# Minibinder design against an actinomycete S24/S26 peptidase domain

A phenylalanine on one of the target's strands, touched by helices from distant parts of the binder's sequence, is the landmark of this site. The target is a peptidase S24/S26A/S26B/S26C domain-containing protein from an Actinomycetes bacterium, and the binder is an 85-residue miniprotein. Every structure and outcome here is computed, with nothing measured in a lab.

Target sequence: MTALTTIQIIGPSMEPCLRNNDVWVAKPGKVAHPGQIIVFREPGRPELLSVKRIDRATTDGWWVVADNPVGAIDSEQFGAVPFDAVVARLLFRIRPLFRRS

Starting binder: MSEEEEEAIEKLLEQIEEDEDDIFEILELFIKYIMKEYPPLPEDLREAIALYKKVKNKKEAKRLLAYLLYLYIKNGFYFPKVKSH

In silico complex, binder last:
Amino acid sequence: MTALTTIQIIGPSMEPCLRNNDVWVAKPGKVAHPGQIIVFREPGRPELLSVKRIDRATTDGWWVVADNPVGAIDSEQFGAVPFDAVVARLLFRIRPLFRRS
Amino acid sequence: MSEEEEEAIEKLLEQIEEDEDDIFEILELFIKYIMKEYPPLPEDLREAIALYKKVKNKKEAKRLLAYLLYLYIKNGFYFPKVKSH
């Protein structure tokens, strides 16, 4: 059994869904599905935790995409995210609770 | 309960998917998270956690989870443990 955790979003790559300094609750674990937003250890930079949306499964792992493609670093740059590199999936935003358009 | 509290709880409920296979697990994990990370808890959080014993179905579990999230935010305990890019 794993505990939930809280994650601060850094940077613009997942705008408009995730904005810089948003805080989300996430479920730790490696279970994920296409369409979900995952936190993972970036291939080639395992000390870095990254957040991206799963586009699709591949034989080598999840192909992930940034919701904001401008300047984004996603699977176009680092390839598939190994399934074991997944750390958590996002559940819901708690800061800000309310957001104007 | 104020109108603002009701609106906040409804916004949190909207974020909790109808996929309720996980809802009891998520509720239990969140309760454990709060109890582990923030003792002693404010009275409102302690009283709300005690309601877990009375939850009978998924609808009640979702509403209790939303209520606990609201109280957690209101009490100002949510600082992130992890940063992600």

That phenylalanine is the target's Phe92. In the starting model, the binder's first and fourth helices cover it and the stretch running on to Phe98, while the second helix faces the target's Leu4 and Lys27. The binder's C-terminal strand pairs with the target's Thr6 to Ile10. Each variant is made from the best design so far and compared with it.

## The helical face and the C-terminal strand

Gln15Ser and Glu28Lys enter together. The binder's Gln15, in the first helix, rests against the target's Phe92 and Arg93 and hydrogen-bonds to the Arg93 backbone; Glu28, in the second helix, has no lasting contact. Our model suggests that the pair hinders recognition of the target, and it is dropped. The complex cannot be placed reliably. Serine may be too short for glutamine's hydrogen bond, but the charge reversal could also contribute.

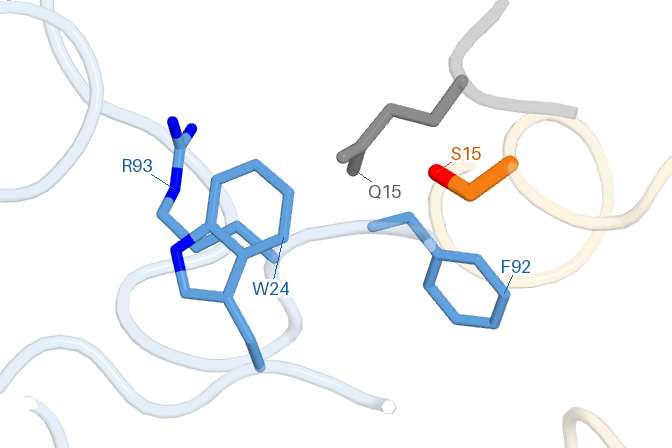
Gln15Ser beside the target's Trp24, Phe92 and Arg93, with the old side chain gray, the new one orange and target residues blue. These views use one predicted model apiece and draw its polar contacts as dashes; the description keeps to bonds found in a majority of the models.

Ser84Val alters the binder's strand, where serine pairs with the target's Gln8 and Ile10, hydrogen-bonds to the backbone of Leu49 and Ser50, and touches Leu49 and Val51. If this change is applied, predicted binding goes up, and it is kept. Valine preserves the strand pairing and nestles among the target's Ile7, Ile9, Val39, Leu49 and Val51. This hydrophobic pocket probably suits a nonpolar side chain better than a hydroxyl.

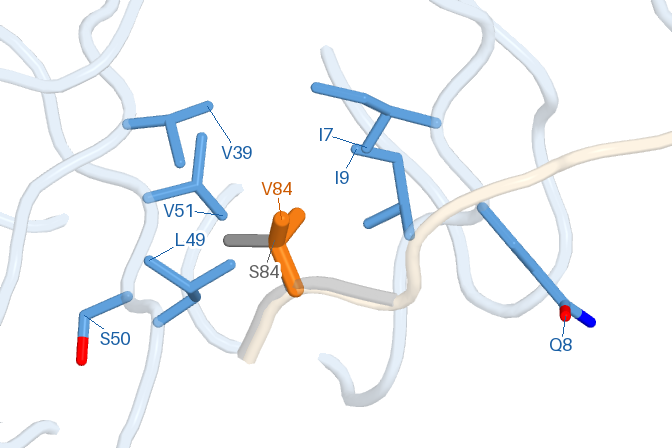
Ser84Val among the target's Ile7, Ile9, Val39, Leu49 and Val51.

Phe30Trp comes with His85Met. Phe30, in the binder's second helix, leans on the target's Leu4; the terminal His85 touches Ile10 and Leu48 and makes backbone bonds to Leu49, Val51 and Lys52. Carrying both, the binder is predicted to bind far worse than the best design so far, and neither stays. No dependable structure emerges. Tryptophan may crowd the helical face, though the effects cannot be separated.

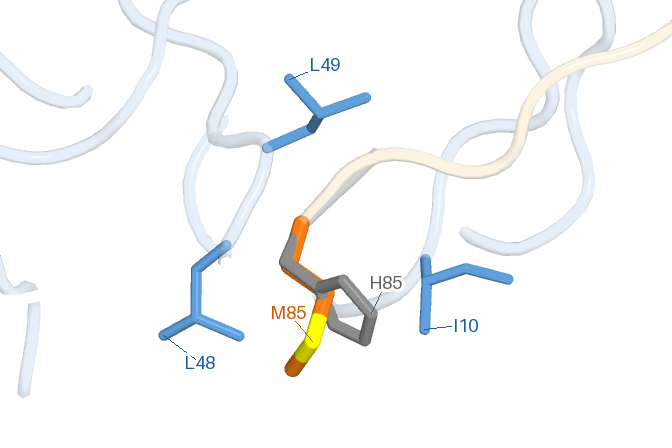
His85Met beside the target's Ile10, Leu48 and Leu49.

Glu4Arg is paired with Val84Pro. The binder's Glu4, in the first helix, only grazes the target's Phe98, whereas Val84 occupies the hydrophobic pocket and pairs with Gln8 and Ile10. Predicted affinity turns out much lower, so the pair is discarded. The binder's position becomes uncertain. Proline is the likelier cause, since it lacks the backbone NH used in strand pairing, but it is not tested alone.

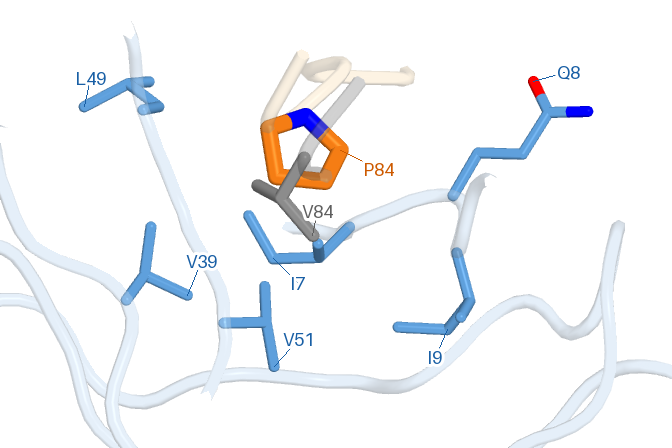
Val84Pro with the target's Ile7, Gln8, Ile9, Val39, Leu49 and Val51.

## The second helix

Glu25Ala replaces a binder glutamate that forms a salt bridge with the target's Lys27. Our model suggests that this greatly hinders recognition, and glutamate stays. The model settles on no trustworthy arrangement. Alanine cannot pair with lysine, so the salt bridge may help hold this helix against the target.

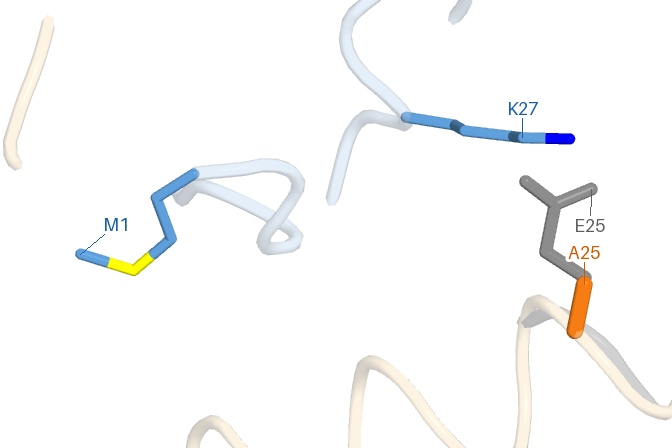
Glu25Ala near the target's Met1 and Lys27.

Tyr33Met lies farther along the helix, where tyrosine just brushes the target's Leu4 and Thr6. With it applied, binding is expected to rise, and it is carried forward. Methionine settles against the target's Leu4 and Thr5. Its flexible chain plausibly follows this surface more closely than a rigid ring can.

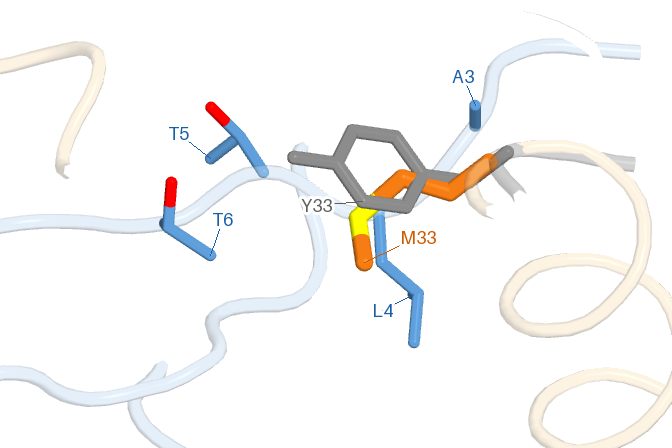
Tyr33Met beside the target's Ala3, Leu4, Thr5 and Thr6.

## The paired strand and the Lys27 contact

Val82Tyr changes a binder strand residue that pairs with the target's Thr6 and Gln8 and touches Ile7. Carrying it, the binder is predicted to bind better, and this becomes the best design so far. Tyrosine keeps those contacts and adds the target's Thr5. The ring probably helps by covering more of the neighboring strand.

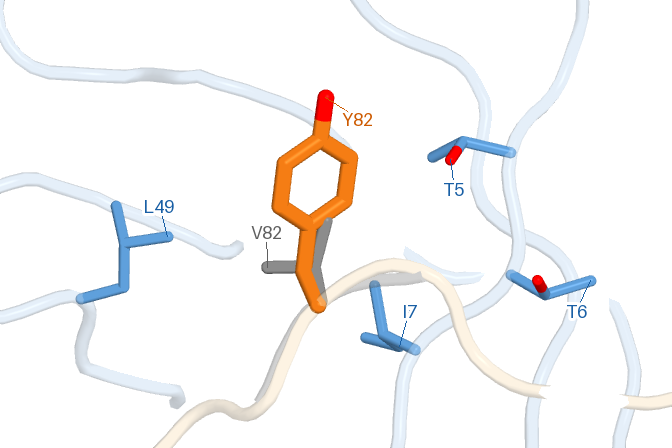
Val82Tyr with the target's Thr5, Thr6, Ile7 and Leu49.

His85Gln alters the binder's terminus, where histidine lies against the target's Ile10 and Leu48 and makes a backbone bond with Leu49. Computed affinity is about unchanged, so histidine remains. Glutamine keeps the Ile10 and Leu49 contacts, loses Leu48 and makes a backbone bond to Lys52; the binder's Tyr82 also lets go of Ile7. The imidazole ring itself appears dispensable.

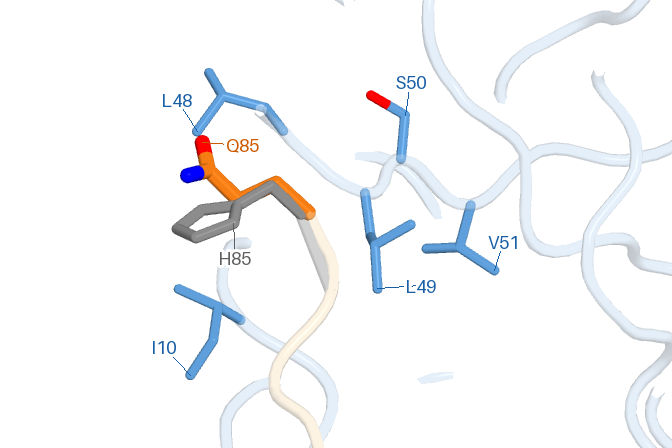
His85Gln beside the target's Ile10, Leu48, Leu49 and Val51.

Glu25Lys reverses the charge on the binder's partner for the target's Lys27. Our model suggests that it hinders recognition, and it is set aside. The new lysine finds no stable contact. Loss of the salt bridge would account for both this result and alanine's, though the contacts do not explain why alanine, in an earlier design, costs more.

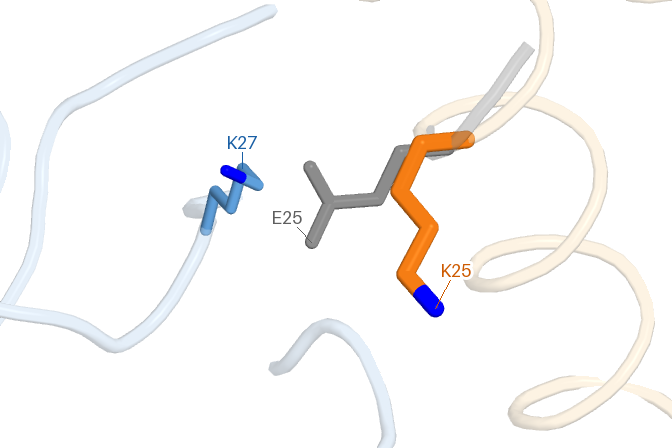
Glu25Lys near the target's Lys27.

Lys83Tyr replaces a binder strand residue lying across the target's Gln8 and Ile10. If it is applied, predicted binding stays roughly flat, and it is not adopted. Tyrosine covers the same residues, while the binder's Pro80 loses touch with the target's Val23. A positive charge seems unnecessary for this packing.

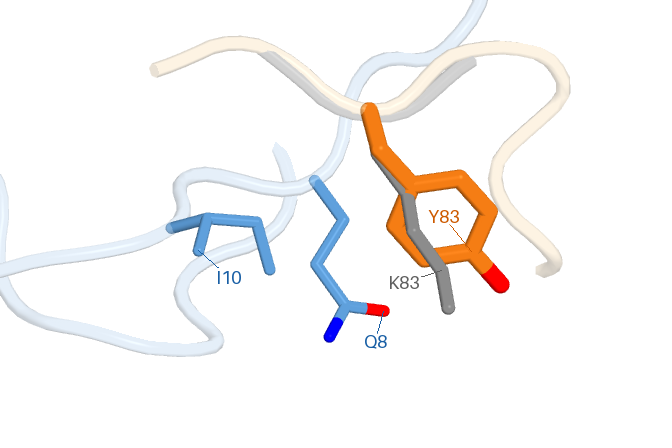
Lys83Tyr with the target's Gln8 and Ile10.

## Around Phe92 and Ile94

Gln15Ile replaces the binder glutamine that contacts the target's Phe92 and Arg93 and hydrogen-bonds to the Arg93 backbone. Carrying it, the binder is expected to bind far worse, so glutamine stays. Isoleucine only skims the target's Phe92, Arg93 and Leu97. The binder's Glu7 and Ala8 lose Phe98, and its Ile16 loses Phe92. Glutamine's long, polar side chain likely anchors the first helix, which also fits the serine variant.

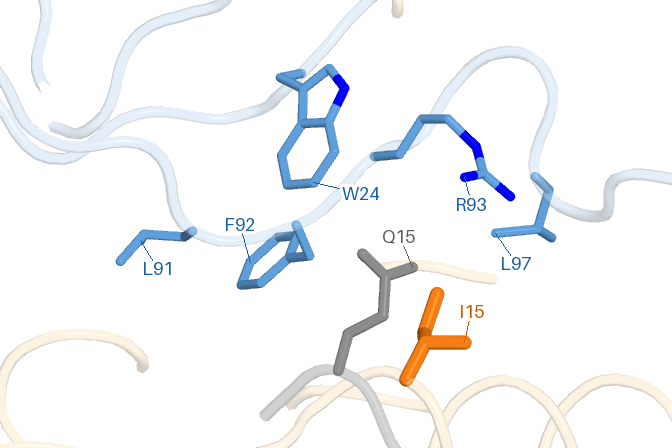
Gln15Ile beside the target's Leu91, Phe92, Arg93 and Leu97.

Ile26Leu arrives with Lys83Arg. Ile26, in the binder's second helix, presses on the target's Leu91 and Phe92, and Lys83 covers Gln8 and Ile10. Modelled affinity turns out higher, and both are kept. Leucine makes only light contact with the target's Leu4, Lys27, Leu91 and Phe92, while arginine hydrogen-bonds to Gln8. The binder's Asp21 takes over Asp22's salt bridges to Lys27 and Arg89, and its Lys11 reaches Leu97. The new hydrogen bond or this rearrangement may explain the gain, but neither change is isolated.

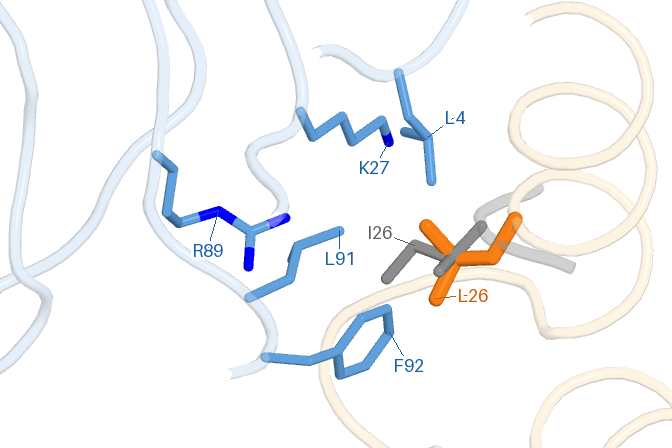
Ile26Leu among the target's Leu4, Lys27, Arg89, Leu91 and Phe92.

Glu25Gln is combined with Ile73Val. The binder's Glu25 pairs with the target's Lys27, and Ile73, in the fourth helix, rests on Ile94. Our model suggests that the combination strongly hinders recognition, and it is dropped. Glutamine holds Lys27 by only a hydrogen bond, and valine touches Ile94 and Leu97. The binder's Asp21 loses Lys27, Glu7 loses Phe98 and Lys11 loses Leu97. Removing the charge fits the other Glu25 results, though valine may share responsibility.

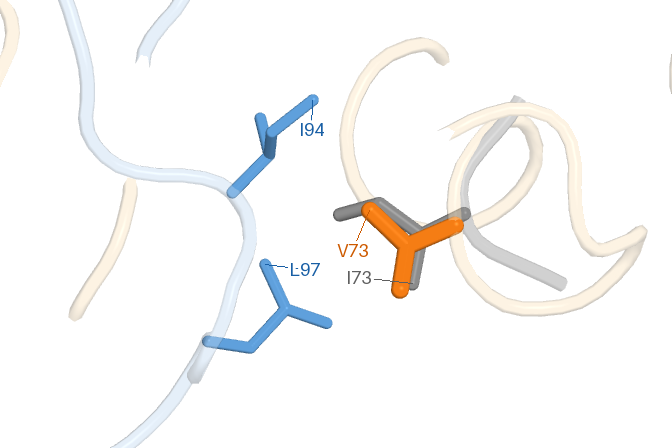
Ile73Val beside the target's Ile94 and Leu97.

Leu69Ile reshapes a fourth-helix residue that sits against the target's Phe92. If it is applied, computed binding falls steeply, so leucine is retained. Isoleucine still touches Phe92, and the binder's Phe30 and Ile73 gain Phe92 and Leu97, respectively. However, its Ile16 loses Phe92, Lys11 loses Leu97 and Asp21 loses Lys27. Branching next to the backbone may disturb how the helices fit together.

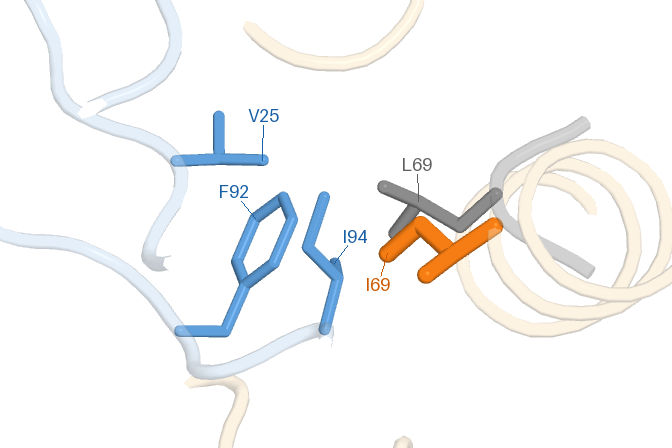
Leu69Ile with the target's Val25, Phe92 and Ile94.

## The strand pocket, the binder's loop and the target's N-terminus

Val84Ala trims the binder side chain lodged among the target's Ile7, Ile9, Val39, Leu49 and Val51. Carrying it, the binder is predicted to bind much like the best design so far, and valine stays. Alanine keeps the strand pairing and still touches Val39, Leu49 and Val51, but not Ile7 or Ile9; the binder's Pro80 also loses Ile7. Read alongside serine, this suggests that nonpolar character matters more than filling the pocket.

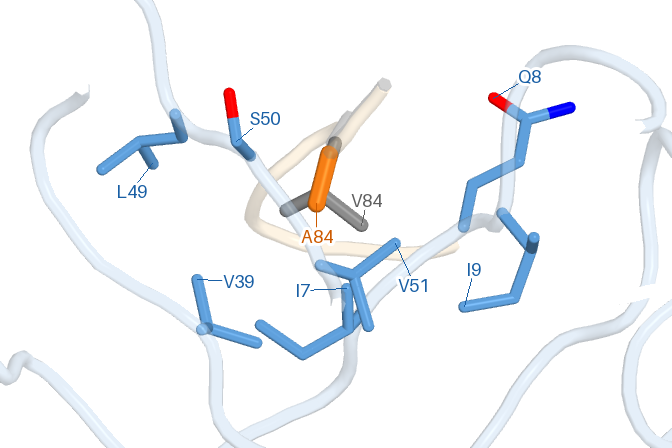
Val84Ala among the target's Ile7, Ile9, Val39, Leu49 and Val51.

Glu20Ala changes the loop after the binder's first helix, where glutamate hydrogen-bonds to the target's His33 and Gln36. Predicted affinity turns out about the same, and the change is not kept. Alanine has no persistent contact. Those peripheral hydrogen bonds probably offer little over bonds to water.

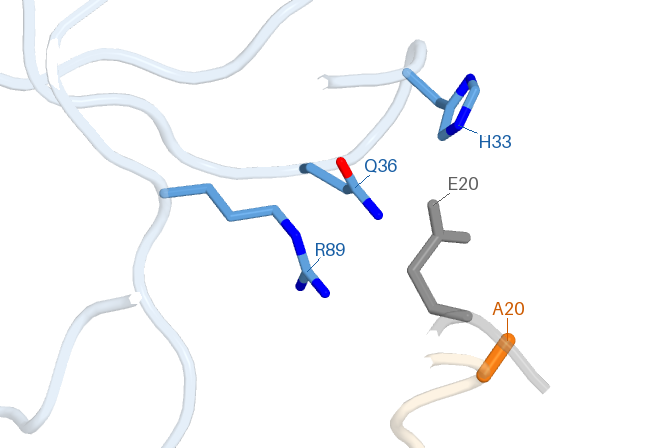
Glu20Ala near the target's His33, Gln36 and Arg89.

Asp19Val accompanies Leu29Met. Asp19, in the same loop, has no regular target contact; Leu29, in the second helix, touches the target's Ala3 and Leu4 and makes a backbone bond with Leu4. Our model suggests that the pair enhances recognition, and both are kept. Valine lies against the target's Leu91 and Phe92. Methionine keeps leucine's contacts and extends to Met1, Thr2 and Lys27, while the binder's Lys32 hydrogen-bonds to the Met1 backbone. Broader nonpolar coverage is a plausible reason, though the credit cannot be divided.

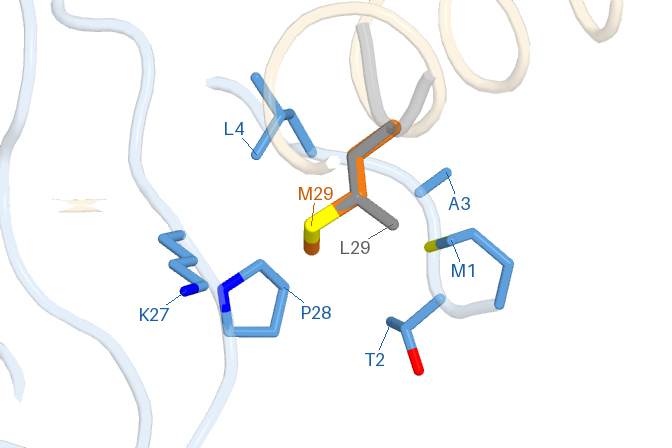
Leu29Met with the target's Met1, Thr2, Ala3, Leu4 and Lys27.

## What this target wants

The best design overall carries Asp19Val, Ile26Leu, Leu29Met, Tyr33Met, Val82Tyr, Lys83Arg and Ser84Val. It is predicted to bind far better than the starting design, with a confidently modelled interface.

Final binder: MSEEEEEAIEKLLEQIEEVEDDIFELLEMFIKMIMKEYPPLPEDLREAIALYKKVKNKKEAKRLLAYLLYLYIKNGFYFPKYRVH

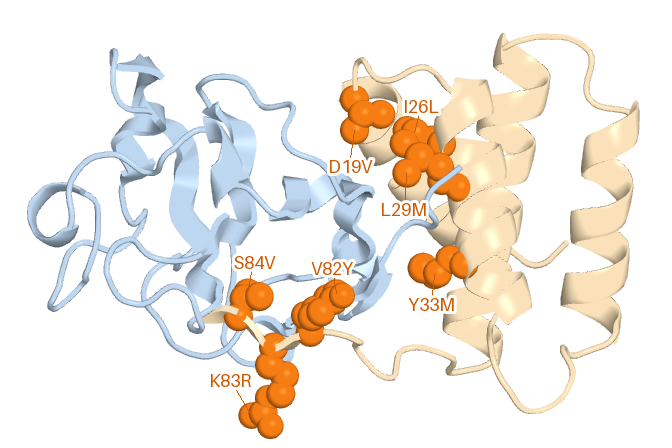
The final complex, with the target pale blue, the binder pale orange and side chains that differ from the start as orange spheres.

The predictions favor a binder strand paired with the target's Thr6 to Ile10, with tyrosine at binder position 82 and a small nonpolar residue, valine or alanine, at 84. Position 83 accepts tyrosine as well as lysine, and 85 accepts glutamine. Proline in this strand is best avoided, although that evidence comes from a paired change.

On the helical face, they favor an acidic residue at binder position 25 opposite the target's Lys27, glutamine at 15 reaching the Arg93 backbone, and leucine at 69 against Phe92. Methionine suits position 33 beside the target's Leu4, while the side chain at 20 appears to matter little. Val19 with Met29, and Leu26 with Arg83, are supported only as pairs. The clearest things to avoid are removing or reversing the charge at 25 and putting isoleucine at 15 or 69.